# Mutating a minibinder against the CYTH domain of inorganic triphosphatase

The target was the CYTH domain of inorganic triphosphatase from Haemophilus influenzae.

Target sequence: LQEIELKLAISPQIGIELPQYLAKFTILEHQNLFLGNTYYDYPDHFLAKQKMGLRIRQEDQELTLTLKTNGKVVSGLHSRPEYNLPLIEKETPTNAQLRGLYPFEQLPSSTLQPIFSTDFNRTFWLVEFQQSKIEVAFDQGKIIAGEYEQPISEIEFELKSGNVQDLFDFVETLPFERDIYFSSASKAKRGYLLGSKQ

Starting binder sequence: MEFPYTIVPGDGGTILVIVPIKIDDDDSEDDIAKKTREGFVYALDIMRDAYNKKINLPVETRD

The two are predicted to dock like this:
Amino acid sequence: LQEIELKLAISPQIGIELPQYLAKFTILEHQNLFLGNTYYDYPDHFLAKQKMGLRIRQEDQELTLTLKTNGKVVSGLHSRPEYNLPLIEKETPTNAQLRGLYPFEQLPSSTLQPIFSTDFNRTFWLVEFQQSKIEVAFDQGKIIAGEYEQPISEIEFELKSGNVQDLFDFVETLPFERDIYFSSASKAKRGYLLGSKQ
Amino acid sequence: MEFPYTIVPGDGGTILVIVPIKIDDDDSEDDIAKKTREGFVYALDIMRDAYNKKINLPVETRD
């Protein structure tokens, strides 16, 4: 349930070059998918104030309600607990559903509402490196809040099994010399900021 | 490449390690690429050391 990942903001050109670089490693899995997400919060941003994010993610025909809770960052590695509920229909989440996902002490009496969305293609590779399996995901798309948009172009490296030292070693092998930055901003944080410009 | 890094607060309690890179007027594209690469590796080493020592990197407040 706990993710350990490194995130890099990159130019789209690096994303285009990534498959050629990764081809020299053992690739256990490789997929390309489109992810559509709608993020919800209460009018007073009750969830964001607790550093939580609530979304409905559409992946092909599958809908998932996800709550990401306030996690830990250790030395730039993100570790955020995530709670999931499969959905049949895309409808505004209810307080009952949230209570089923996480033991909230109290929830606002107001109704959740959509705040922003993100639409992006994710290409991922499951790479075998030393004693570890590392998922490399390139996300390219946009964050949408009302009339405002912001691009998404980022790589995530998630340790699926093995040890964190392999993750650091793997990221150090990257051949890119510019337009690559460590990132701490989640898509959710960026979406809230974009929405506040309205 | 002289120094240091800047740590700024991120989303959800995350942190960002920013390594400033000094670009001189006479730097070639290769010089800039080398400096950028060195800064990337340096930031990665800072995060690795903090993880190994089980130290949370301090958060510098920025507006």

Every structure and binding outcome here was predicted by computer rather than measured.

## 1. G10L, E29D, R62K

The G10L/E29D/R62K mutant was compared with the starting design, and its predicted binding was judged probably worse. The backbone of binder E29, in the helix, had hydrogen-bonded to target R178, while binder strand residues G10 and R62 had no consistent partners. The mutant could not be placed reliably on the target, so the cause stayed unclear. The starting design was kept.

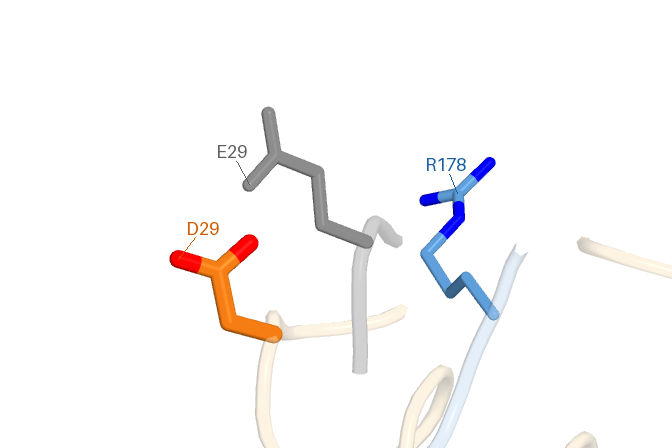
E29D beside target R178, with the old side chain in gray, the new one in orange and target residues in blue. Dashes in these pictures mark polar contacts in a single prediction; some don't hold up in repeat predictions, and the text doesn't count them.

## 2. V41W, R48I, A50Y

Adding V41W, R48I and A50Y to the binder's helix was expected to weaken binding, and they were dropped. Binder R48 had formed salt bridges with target D169 and E172, hydrogen-bonded to Q165 and rested against F168. Binder V41 and A50 had only grazed the target. No trustworthy complex emerged, but isoleucine cannot replace arginine's polar interactions, and the two new aromatic rings may have added crowding.

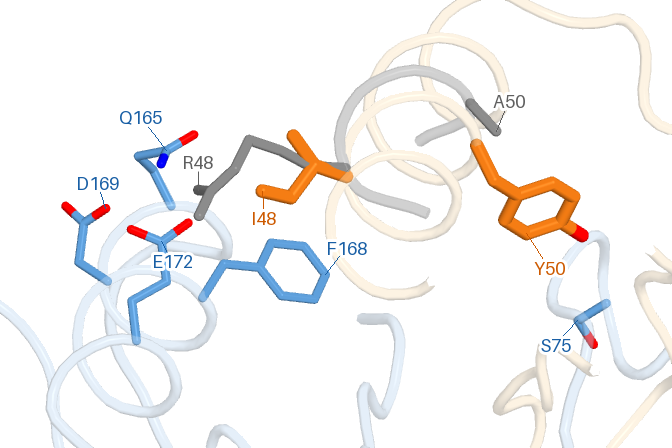
R48I and A50Y with target S75, Q165, F168, D169 and E172.

## 3. T14I, A33D, L44M

With T14I, A33D and L44M in place, the target was predicted to be engaged less well than by the starting design, which stayed. In the helix, binder L44 had nestled among target F168, V171, E172 and F182, and binder A33 had leaned on target E177. Aspartate there might repel the glutamate, and flexible methionine might fit less snugly than leucine. Without a dependable model, both ideas remained guesses.

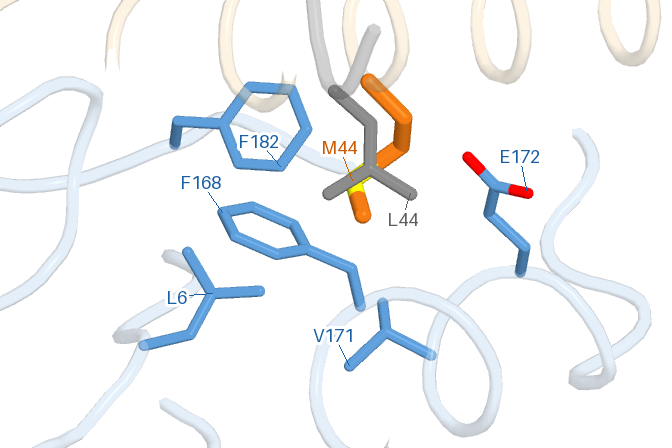
L44M among target L6, F168, V171, E172 and F182.

## 4. R37Y, M47N, R48F

Once the helix acquired R37Y, M47N and R48F, the complex was predicted to be less stable, and the mutant was discarded. Binder R37 had hydrogen-bonded to the backbone of target E172 and L174, while binder M47 had lain against a surface including target L6, F168 and F182. The new arrangement was uncertain, but polar asparagine seemed ill suited to that greasy patch, and phenylalanine could not keep the salt bridges of binder R48.

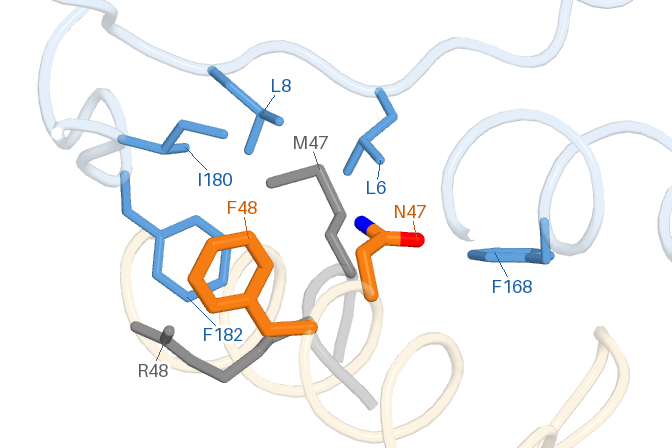
R48F and M47N near target L6, L8, F168, I180 and F182, with the old binder overlaid on the new pose.

## 5. F40Y, A50Y, Y51M

The helix mutations F40Y, A50Y and Y51M were a predicted setback and were not kept. Binder F40 had sat among target L8, V171, I180 and F182, a nonpolar setting where an added hydroxyl could be costly. Binder Y51 had covered target L77, V164 and F168, which methionine might do less well. The mutant found no convincing placement, and no single mutation could be blamed.

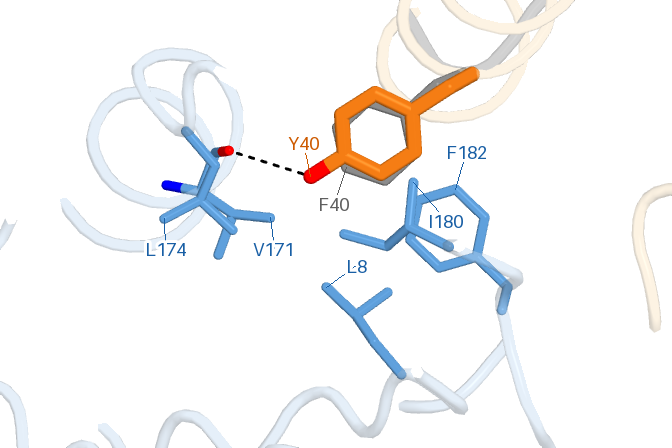
F40Y with target L8, V171, L174, I180 and F182.

## 6. D11N, G13R, T14E

For predicted binding, D11N, G13R and T14E were together neutral, so the starting design remained. They lay around the loop joining the binder's first two strands. Binder D11 had touched target S186, whereas none of the new residues held a lasting contact. The binder shifted, its E29 gaining a salt bridge to target R178 while its T36 left target E177. Gains and losses may have balanced.

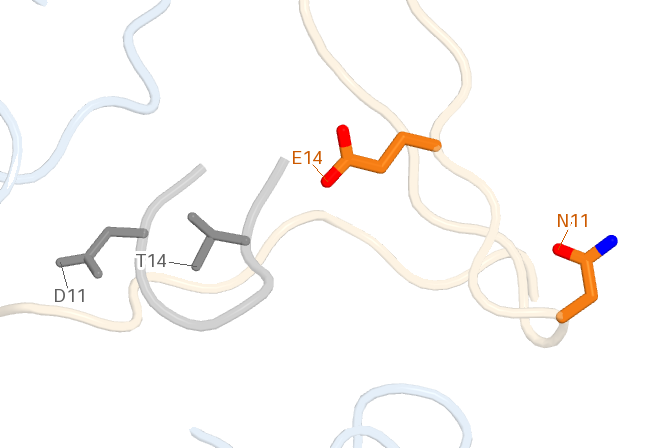
D11N and T14E, with the old binder overlaid on the new pose and no target residue near enough to draw.

## 7. A33S, P58T, R62K

The A33S/P58T/R62K mutant was weighed against the starting design, and its predicted binding was far better. It became the best design so far.

Binder S33 still leaned on target E177. In the third strand, binder T58 now met target V73 and binder K62 brushed target Y181, where neither predecessor had made regular contact. The binder also shifted: its I21 reached target Y181, its I32 settled against target R178, and its E29 formed a salt bridge with that arginine. Replacing proline frees a backbone NH and may have helped the strand lie along the target, although that mutation was not tested alone.

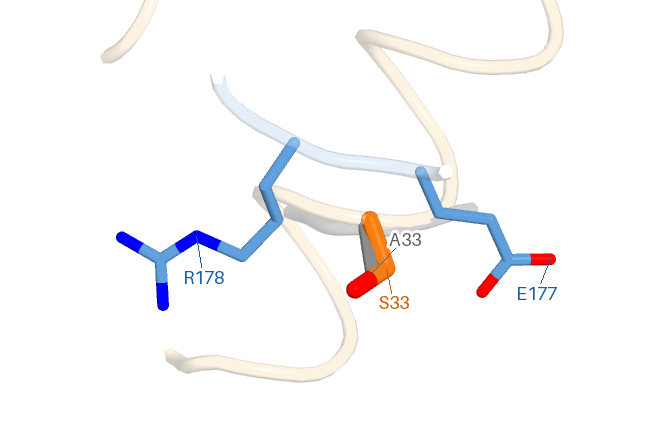
A33S beside target E177 and R178.

## 8. I32E, Y51L, N56L

Adding I32E, Y51L and N56L was expected to make binding far weaker, and they were rejected. In the helix, binder I32 had supported target R178, and binder Y51 had spread across target S75, V164 and F168. Binder N56, in the third strand, had just skimmed target V73 and V74. Losing the broad aromatic ring was one plausible cause, though no reliable complex was available to inspect.

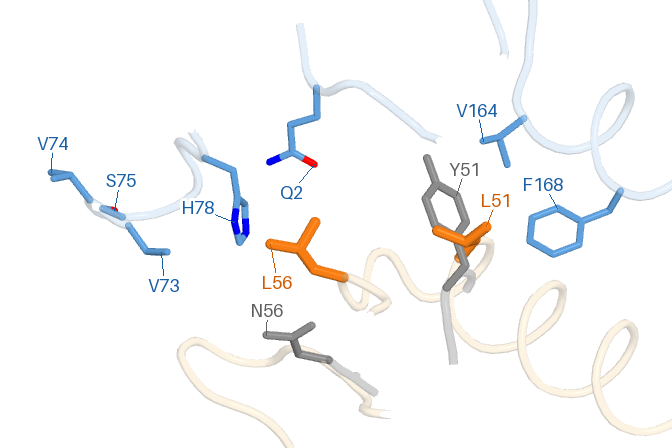
Y51L and N56L with target residues including V73, V74, S75, V164 and F168.

## 9. S33W, R48I, E60S

With S33W, R48I and E60S in place, modelled engagement was far worse than with the best design so far, which was retained. Binder W33 still touched target E177. Binder I48 kept contact with target F168 but lost the salt bridges to D169 and E172. In the third strand, binder E60 had rested on target S183 and S184 and hydrogen-bonded to the latter, whereas the shorter serine scarcely reached the surface. New contacts elsewhere on that strand apparently did not compensate.

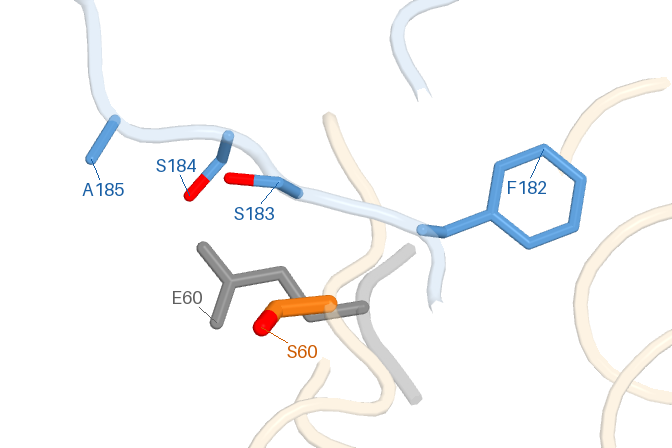
E60S with target F182, S183, S184 and A185.

## 10. I32R

When the binder acquired I32R, the complex was predicted to be about as stable as before, and isoleucine was kept. The mutation replaced the helix's nonpolar contact against target R178 with a nearby positive charge. That might have hurt, but a flexible arginine can turn toward solvent, and new contacts elsewhere, including binder Y51 against target V74, may have offset any repulsion.

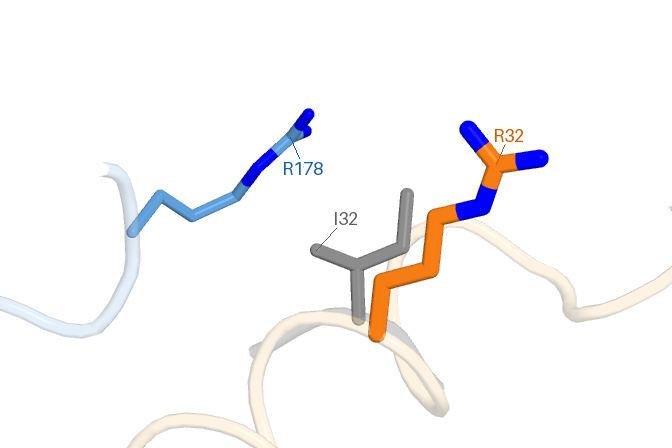
I32R next to target R178.

## 11. S33A

S33A was a predicted improvement and gave the new best design so far. Alanine rested on target E177 as serine had, and binder T36 gained a hydrogen bond to that glutamate's backbone. Alanine's greater preference for helices may have helped in this background. The reversal also suggested that mutant 7 had owed its gain to P58T, R62K or both, which were carried forward.

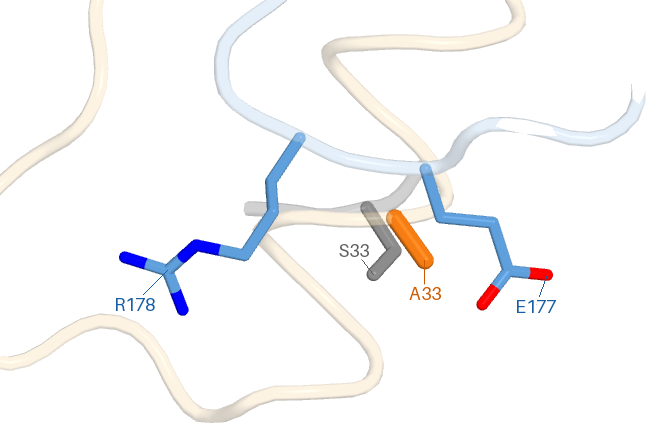
S33A beside target E177 and R178.

## 12. M1Y, E29D, A33S

For computed binding, M1Y, E29D and A33S were jointly detrimental, and the mutant was set aside. Binder D29 kept the salt bridge to target R178, adding close contact and a hydrogen bond from its own backbone. Binder S33 hydrogen-bonded to target E177, while the binder's first residue stayed unengaged. Elsewhere, binder T36 lost contact with target R178, and binder D63 with target Y181. These mixed changes did not clearly explain the result.

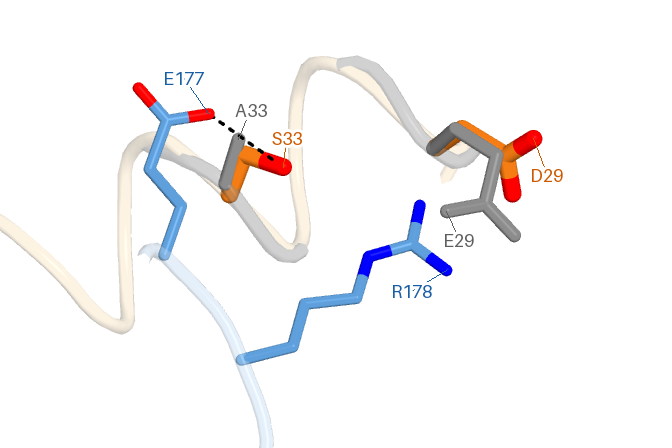
E29D and A33S with target E177 and R178.

## 13. T58S

The T58S mutant was compared with the best design so far, and its predicted binding was judged about equivalent, so threonine stayed. Binder T58 had lightly brushed target V73, G76, H78 and S184, and serine did the same except at H78. Threonine's methyl group seemed to contribute little at this strand position.

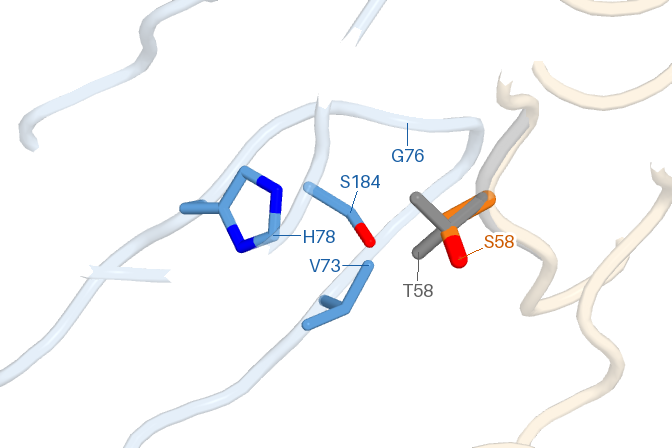
T58S with target V73, G76, H78 and S184.

## 14. Y51G

Introducing Y51G was expected to weaken binding greatly, and it was not adopted. Binder Y51 had lain over target S75, V164 and F168, with its backbone hydrogen-bonded to S75. With glycine, no credible binding arrangement was found. This single mutation showed that the position mattered, probably because glycine both removed the aromatic surface and loosened the helix.

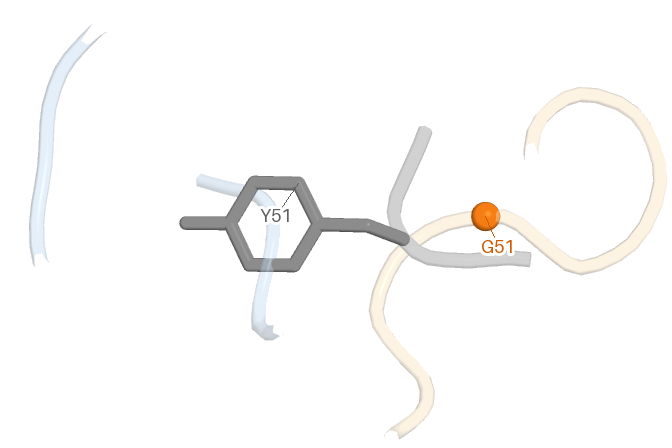
Y51G, with the old binder overlaid on the new pose and no target residue close enough to show.

## 15. G10L, G13N, A33S

With G10L, G13N and A33S in place, the target was predicted to be engaged far less well, leaving the best design so far unchanged. Binder A33 had touched target E177, but neither binder glycine had a steady partner. The mutant's placement was unreliable, and contacts did not account for the drop. The glycines may have allowed tight packing or unusual backbone angles in the first strand and adjoining loop.

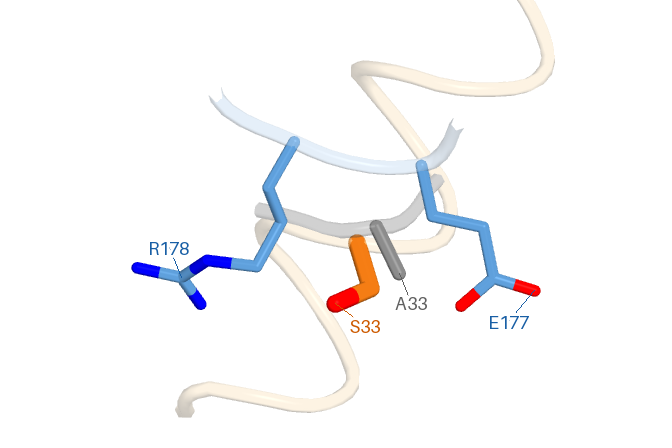
A33S with target E177 and R178.

## 16. P20D, E29D, A33S

Once the binder acquired P20D, E29D and A33S, the complex was predicted to be slightly more stable, and all three were kept. Binder D29 again held target R178 through a salt bridge, close contact and a backbone hydrogen bond. Binder S33 now hydrogen-bonded to that arginine while resting on target E177. Binder D63 gained a hydrogen bond to target Y181, while binder T36 lost its bond to the backbone of target E177.

Mutant 12 had shared E29D and A33S yet fared worse, so their value seemed to depend on context. Binder position 20, in the second strand, made no consistent target contact before or after, so any effect of P20D was presumably indirect.

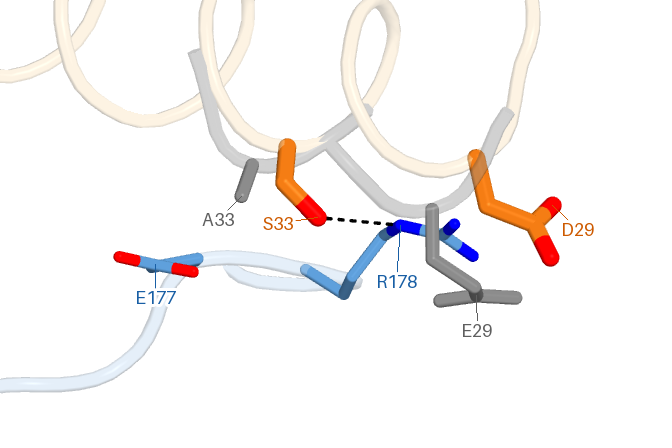
A33S and E29D beside target E177 and R178.

## The overall best design and what the predictions favored

Mutant 16 was the overall best, with far better predicted binding than the start. It carried P20D, E29D, A33S, P58T and R62K.

Final binder sequence: MEFPYTIVPGDGGTILVIVDIKIDDDDSDDDISKKTREGFVYALDIMRDAYNKKINLTVETKD

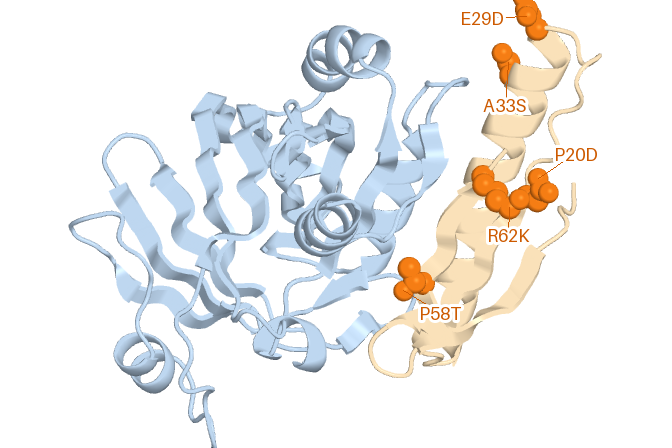
The whole final complex, with the target in pale blue, the binder in pale orange and side chains that differ from the start as orange spheres.

The predictions favored a binder helix with a hydrophobic face, presenting F40, A43, L44 and M47 to the target patch around F168, V171, I180 and F182. They also favored tyrosine at binder position 51, over target S75, V164 and F168. Of these binder residues, only Y51 was tested alone.

Around that core, the favored design used complementary polar groups. Binder R48 paired with target D169 and E172, binder R37 bonded to the target backbone, and an acid at binder position 29 met target R178. Position 33 suited a small residue, alanine or serine depending on context.

In the binder's third strand, the predictions favored threonine or serine at position 58 together with K62. Binder L57 and T61 made backbone hydrogen bonds with target G76 and F182 respectively, binder E60 reached target S184, and the terminal binder D63 met target Y181.

The clearest thing to avoid was stripping the side chain from binder Y51. Combined mutations also argued, less directly, against a hydrophobic replacement for R48, shortening E60, adding polar groups to the hydrophobic face, placing an acidic or bulky residue at position 33, and putting leucine in place of G10.